The target is a PilZ domain-containing protein from Rhizobiaceae. Its binding site combines an exposed strand edge with hydrophobic side chains on nearby strands and loops.

Target sequence: MADQQRKIVINLPRAPRPDETVGLNIITGPLPLGAEIRFRTAAGHFIGSAVPFGRTDPDKQLVFQLSLSGRDIDGSLLEIFADMLDAGSSLPRAPNEHELVSVTAWIVQK

Starting 66-residue minibinder: DPFVDMLESMLKHLKEVMEQLGVVAILRVEVKPDHATVLVRDKDGKDLLIYFDFEGGTMAAQPAPQ

The predicted pose of the binder on its target:
């Protein structure tokens, strides 16, 4: 299991309310076209996918923004799991720290 | 034409992403100079928002907000 996904733990300032949104800012390293990083909660709820697109730059980090409903988060400790599909592969693996650089989160009040 | 190049790349990757996500319908397409948003429906009846950032060279797919 550890070889198939990477756990990311984020401390929120409080438990989000069910009607609140938690924004995610995701920074990756350069990713080849066809690669995909998928994000899920600890309960298995799909958060979203991050995919490089267009002309790639091997020296440029990529920035992705995703969000999740507060109803999918229990408490103030947000646990996110990331797996990666290499181009042309259906076998997930854990992204390394050069592929998935950081995940930060904030509560967006209504 | 840089805009045409962006559209061509978006369409190529959209097709691949739609196959990976099990998309059965495109509900809305909105294209702006710096980004595009595609709302789709998967085989389970769930809506997904696909966001292309042309400036950053990224695509993200996530459940559509209610």
């Amino acid at each position: 299991m550890a070889d198939q996904q990477r756990k990311i733990v984020i401390n929120l300032p409080r438990a989000p309310r069910p009607d609140e949104t938690v924004g995610l800012n995701i920074i990756t390293g350069p990713l080849p076209l066809g690669a995909e990083i998928r994000f899920r909660t600890a309960a298995g709820h799909f958060i979203g996918s991050a995919v490089p697109f267009g002309r790639t730059d091997p020296d440029k980090q990529l920035v992705f923004q995703l969000s999740l409903s507060g109803r999918d988060i229990d408490g103030s400790l947000l646990e996110i799991f990331a797996d990666m599909l290499d181009a042309g592969s259906s076998l997930p693996r854990a992204p390394n720290e050069h592929e998935l650089v950081s995940v930060t989160a904030w509560i967006v009040q209504k | 034409d840089p805009f045409v190049d962006m559209l061509e790349s978006m369409l190529k990757h959209l097709k691949e992403v739609m196959e990976q996500l099990g998309v059965v319908a495109i509900l809305r397409v909105e294209v702006k100079p710096d980004h595009a948003t595609v709302l789709v429906r998967d085989k389970d009846g769930k809506d997904l928002l696909i966001y292309f950032d042309f400036e950053g060279g990224t695509m993200a797919a996530q459940p559509a907000p209610q």

The binder's fourth strand pairs with the backbone of target S49, V51 and F53, while its helix rests against target F53. All structures and binding effects here are computed, so experiments could tell a different story. Each design is built on and compared with the template, the best design so far.

## Design 1: Q20R/A60T

Problem: Binder Q20, on the helix, grazes target E36, while A60, on the pairing strand, just reaches target S49, F64 and L66. What does Q20R/A60T do?

Solution: Predicted binding is stronger, and this becomes the template. R20 forms a salt bridge with target E36, and T60 settles against target F64 and L66. Charge pairing and threonine's strand-friendly branched shape could both contribute.

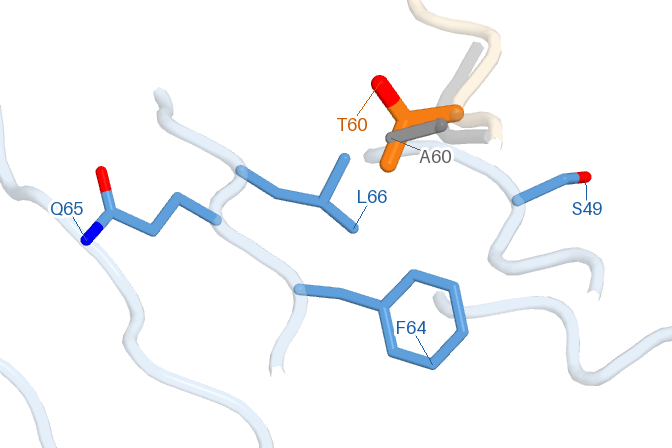
A60T beside target S49, F64, Q65 and L66, with the old side chain gray, the new one orange and target residues blue. Each close-up shows one of several predicted models, with close polar atoms joined by dashes; the text follows the consensus of the predictions, so the two can differ.

## Design 2: F54M

Problem: Binder F54 leans on target F53 from a loop. What happens when F54M swaps its ring for a flexible chain?

Solution: Predicted binding holds steady, and the template stays. Methionine keeps the contact, suggesting that a ring is unnecessary here.

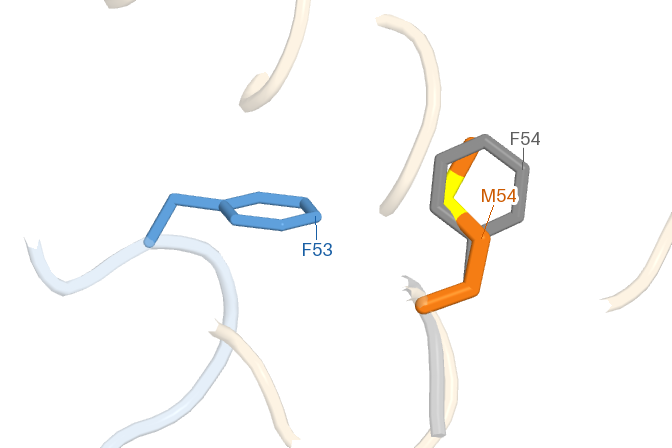
F54M beside target F53.

## Design 3: M10F/T60N

Problem: Binder M10, on the helix, touches target F53, and T60 meets target F64 and L66. How does M10F/T60N fare?

Solution: It is a much poorer predicted binder and is dropped. F10 still touches target F53, but N60 loses target F64. Polar asparagine may suit that hydrophobic patch badly, though this pair alone cannot assign blame.

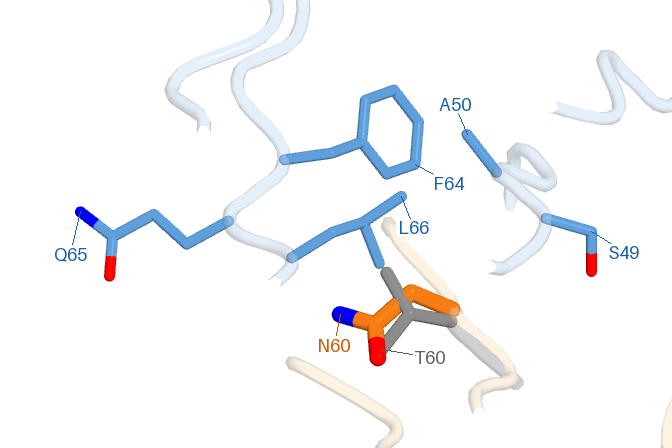
T60N with target S49, A50, F64, Q65 and L66.

## Design 4: R20M/T60M

Problem: Binder R20 pairs with target E36, and T60 sits against target F64 and L66. What if both become methionine?

Solution: Computed binding goes down sharply, so the template stands. M20 touches target E36 without a salt bridge, and M60 trades target F64 for Q65 while keeping L66. Either loss could matter.

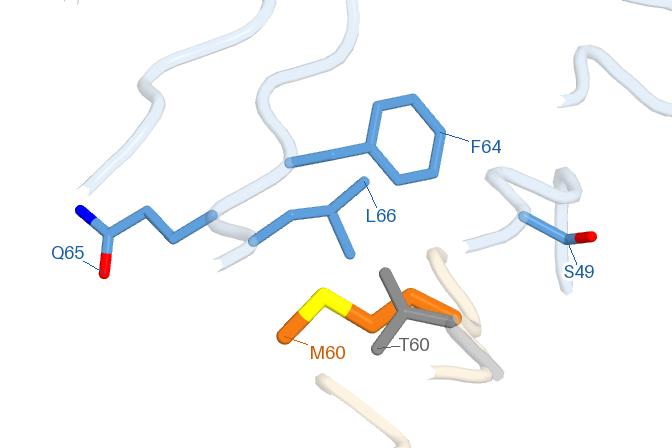
T60M with target S49, F64, Q65 and L66.

## Design 5: T58V

Problem: Binder T58, on the pairing strand, lies against target L62 and F64. Does replacing its hydroxyl with a methyl matter?

Solution: Predicted binding hardly moves, and T58 stays. Valine touches the same two residues, so the hydroxyl appears dispensable.

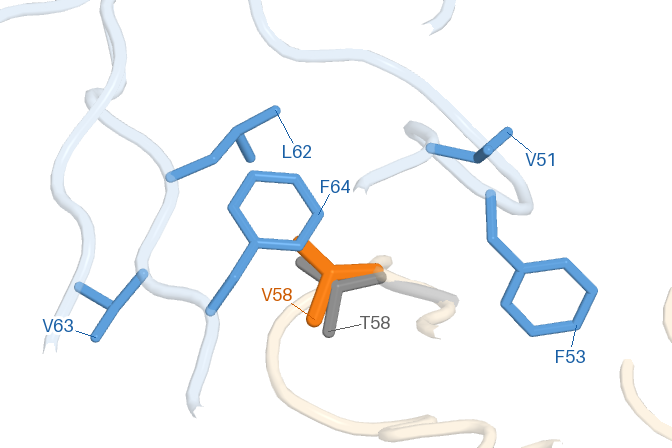
T58V near target V51, F53, L62, V63 and F64.

## Design 6: M10F

Problem: Binder M10 rests on target F53. What does M10F do alone?

Solution: Computed binding is about the same, and the template is unchanged. F10 preserves the contact. This points to T60N as the likely cause of the loss in design 3.

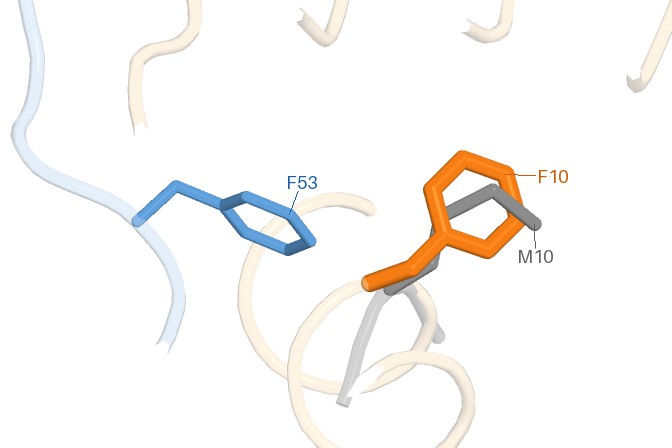
M10F beside target F53.

## Design 7: R20D/A61H

Problem: Binder R20 forms the salt bridge to target E36, and A61 shares a backbone hydrogen bond with target S49. What follows from R20D/A61H?

Solution: The design is a comparable predicted binder and is not kept. D20 has no stable contact. H61 retains the backbone bond and leans on target F46 and S49, while binder T60 gains target A50. These gains may offset the lost bridge, or the bridge may contribute little.

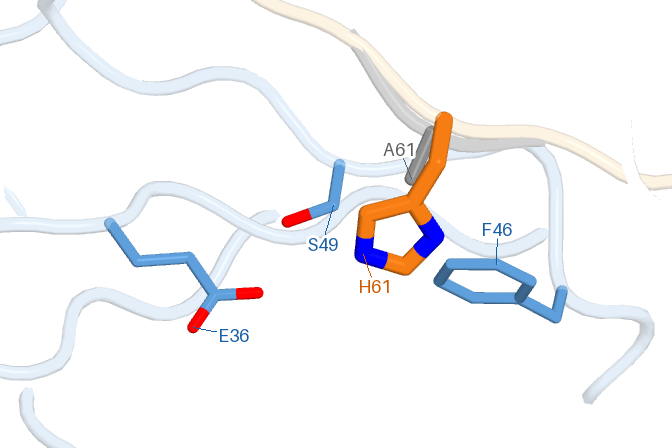
A61H near target E36, F46 and S49.

## Design 8: L48K/G56Y

Problem: Binder L48, on the third strand, skims target F46, and loop residue G56 skims target L62. How does L48K/G56Y compare?

Solution: The pair is predicted to weaken binding and is set aside. K48 lies against target F46, while Y56 scarcely reaches target L62. Binder M6, S9 and R20 gain contacts with target F53, G54 and L85, respectively. These gains do not explain the decline; placing a charge by a hydrophobic surface or losing a flexible glycine might.

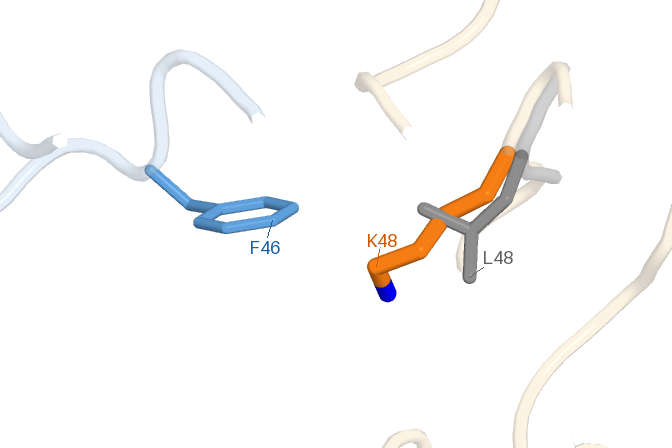
L48K beside target F46.

## Design 9: V17L/G57E

Problem: Binder V17, on the helix, has no lasting target contact, and G57 pairs with the backbone of target F53. What comes of V17L/G57E?

Solution: Computed binding goes up, giving a new template. L17 reaches target V51. E57 keeps the pairing, touches target G54 and R55, and hydrogen-bonds to the latter's backbone. Binder S9 also bonds to the backbone of target G54, and H13 meets target L33. Both longer side chains plausibly help by spanning gaps.

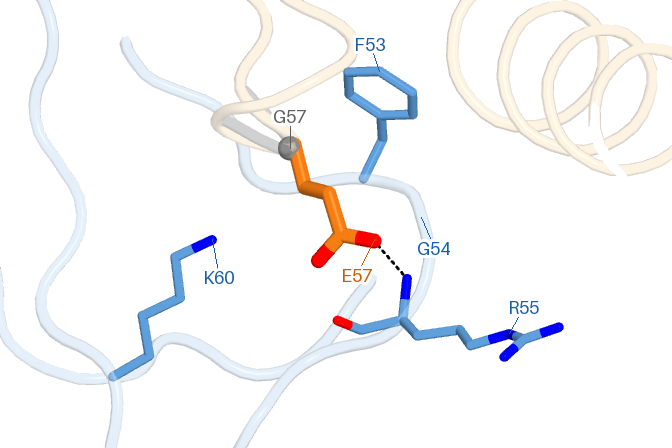
G57E with target F53, G54, R55 and K60.

## Design 10: L17V/T60M

Problem: Binder L17 touches target V51, and T60 touches target F64 and L66. What is the effect of L17V/T60M?

Solution: The design is far less likely to bind, by the model, and is discarded. V17 only brushes target V51, and binder H13 loses target L33. M60 again exchanges target F64 for Q65. Losing target F64 has now accompanied three steep declines, which suggests that threonine's compact shape matters.

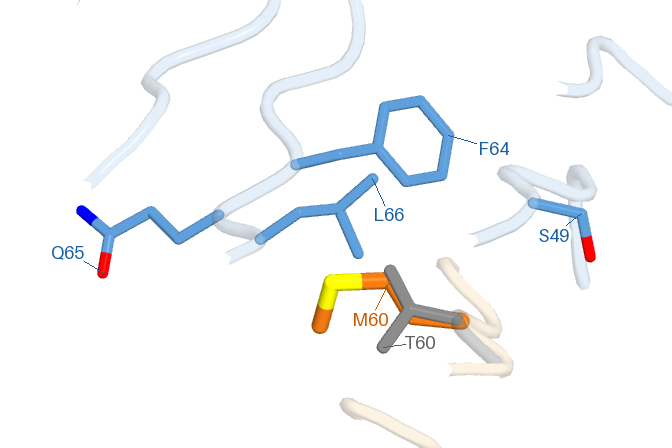
T60M near target S49, F64, Q65 and L66.

## Design 11: S9D/H13F

Problem: On the binder helix, S9 bonds to the backbone of target G54, and H13 contacts target L33 and F53. Does S9D/H13F shift the prediction?

Solution: Predicted binding stays level, so the template remains. F13 keeps both contacts, while D9 touches target F53 and forms a salt bridge with target R55. Binder E57 shifts its packing from target R55 to T56, so one interaction may simply replace another.

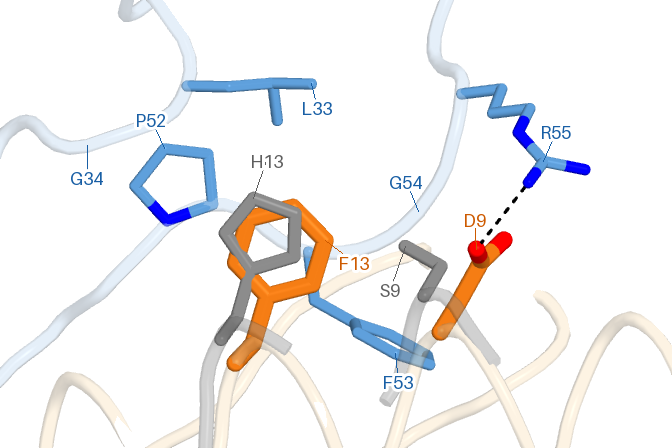
S9D/H13F with target L33, G34, P52, F53, G54 and R55.

## Design 12: P63M

Problem: Binder P63 sits against target F46 at the end of the pairing strand. What happens with methionine there?

Solution: Predicted binding is much weaker, and P63 stays. The model cannot place this binder reliably, so there are no contacts to explain why.

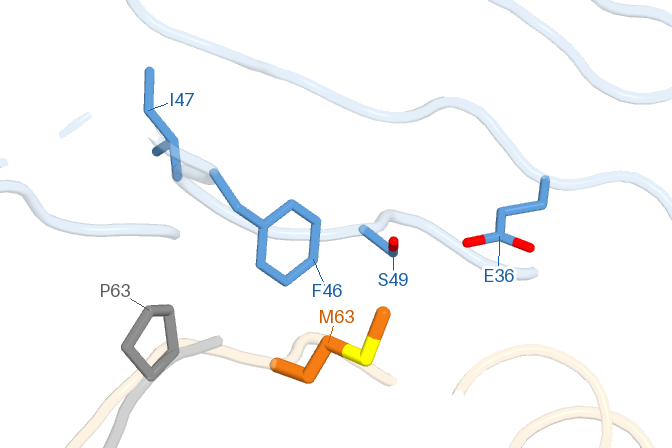
P63M laid onto the template's pose, near target E36, F46, I47 and S49.

## Design 13: F52A

Problem: Binder F52, on the third strand, presses against target F53. What does trimming it to alanine do?

Solution: F52A is predicted to strengthen binding greatly and joins the template. A52 still touches target F53, which gains packing from binder E57 and largely loses binder F54. Removing a bulky ring probably relieves crowding and lets the target's ring settle in.

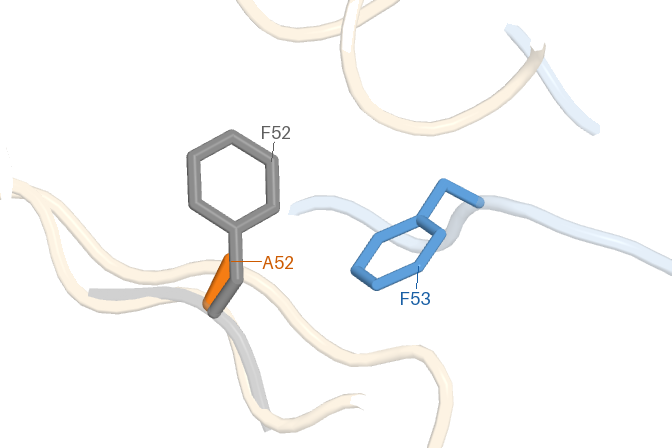
F52A beside target F53.

## Design 14: F54L

Problem: Binder F54 now only grazes target F53. How does leucine fare in its place?

Solution: Computed binding is essentially unchanged, and F54 is retained. L54 makes fuller contact with target F53, while binder R20 loses its packing against target E36. As in design 2, this loop position seems tolerant.

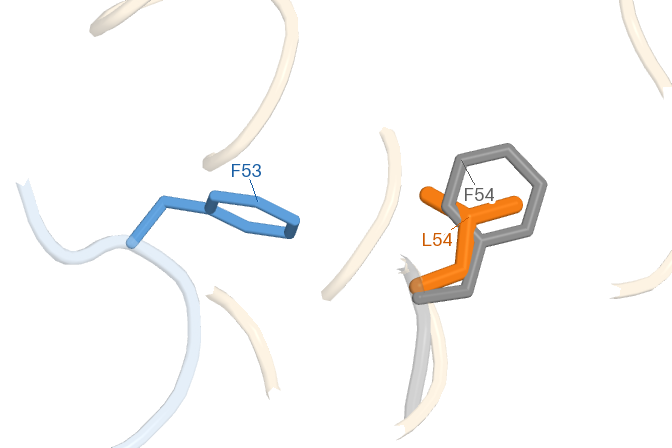
F54L beside target F53.

## Design 15: F54I/G56A

Problem: In the binder loop, F54 lightly touches target F53, and G56 lightly touches target L62. What does F54I/G56A bring?

Solution: The design is about as likely to bind, by the model, and the template holds. Both contacts remain marginal, which may explain the indifference. Glycine does not appear essential here.

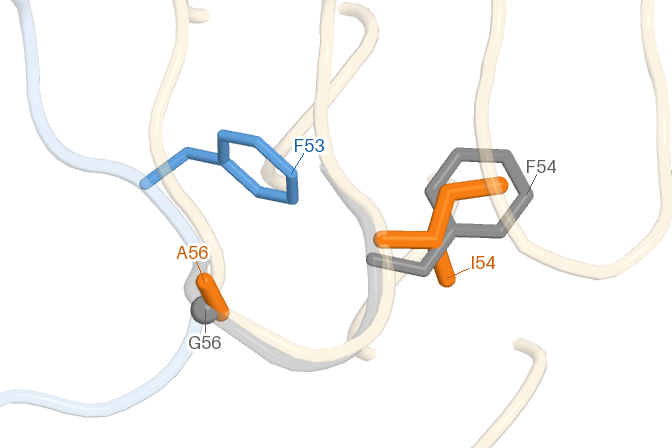
F54I/G56A with target F53.

## Design 16: M6R/R20K

Problem: On the binder helix, M6 rests on target F53, while R20 lies along target E36 in a salt bridge. What about M6R/R20K?

Solution: This is a poorer predicted binder and is not carried forward. R6 hardly reaches target F53, and K20 keeps the bridge but loses the packing. Since design 7 tolerates losing R20, albeit alongside another change, the lost hydrophobic contact of M6 is the likelier cause.

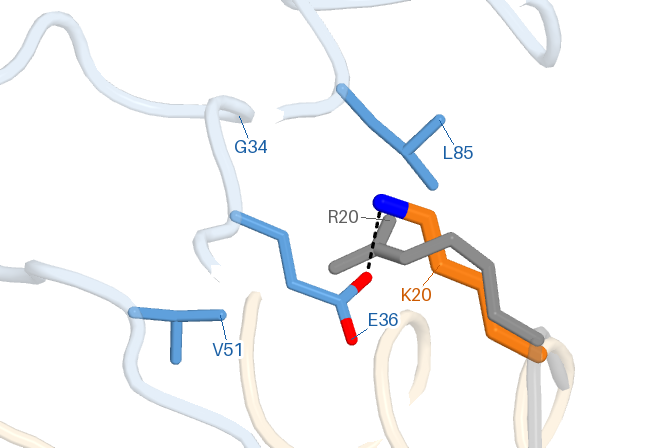
R20K near target G34, E36, V51 and L85.

## Design 17: T58Y/P63M

Problem: Binder T58 contacts target L62 and F64, and P63 contacts target F46. What results from T58Y/P63M?

Solution: Predicted binding is similar, leaving the template in place. Y58 keeps both contacts and hydrogen-bonds to the backbone of target V63, while M63 only skims target F46 and I47. Binder Q62 gains a hydrogen bond to target S67, but T60 loses target L66. Tyrosine may compensate for P63M, or F52A, absent in design 12, may make it tolerable.

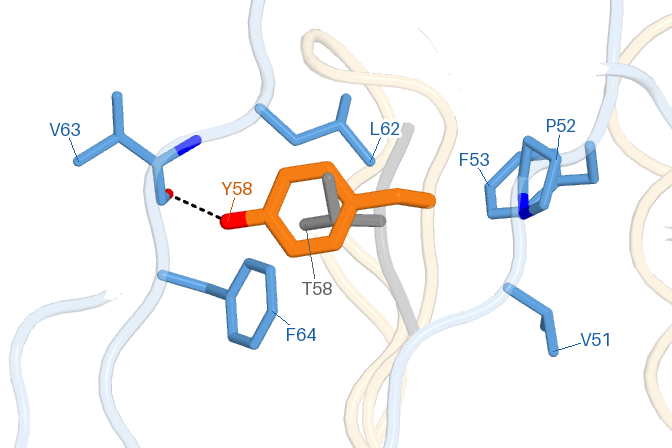
T58Y with target V51, P52, F53, L62, V63 and F64.

## What the predictions favor

The best overall is design 13, a far better predicted binder than the start, with a confidently modelled interface. It carries V17L/Q20R/F52A/G57E/A60T.

Final sequence: DPFVDMLESMLKHLKELMERLGVVAILRVEVKPDHATVLVRDKDGKDLLIYADFEGETMTAQPAPQ

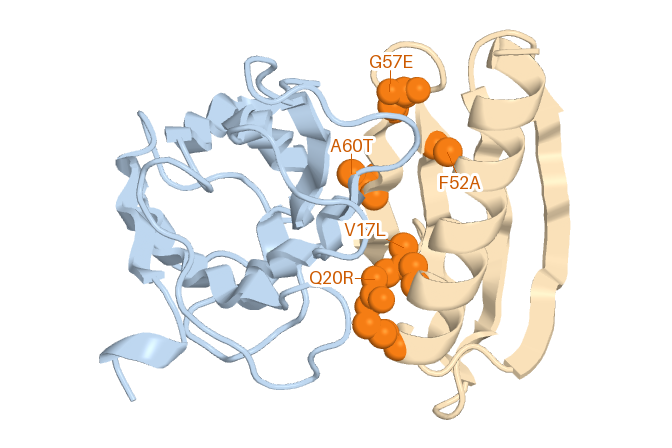
The final complex, with the target pale blue, the binder pale orange and side chains that differ from the start as orange spheres.

The predictions favor a binder strand whose positions 57, 59 and 61 pair with the backbone of target F53, V51 and S49. Along it, threonine at 60 fits target F64 and L66, threonine or valine serves at 58, and proline is the safer choice at 63, against target F46.

Target F53 appears to want hydrophobic surroundings with room to spare. Alanine at binder position 52 gives the clearest single predicted gain, with M6, M10, H13 and M59 completing the pocket and position 54 accepting several hydrophobic residues. Binder L17 and E57 are favored together, reaching target V51 and the loop around target R55. Binder R20 complements target E36, though that bridge may be replaceable.

The predictions argue against phenylalanine at binder position 52 and, on evidence from paired changes, against asparagine or methionine at 60. More tentatively, they disfavor positive charges at binder positions 6 and 48, beside the target's aromatic rings.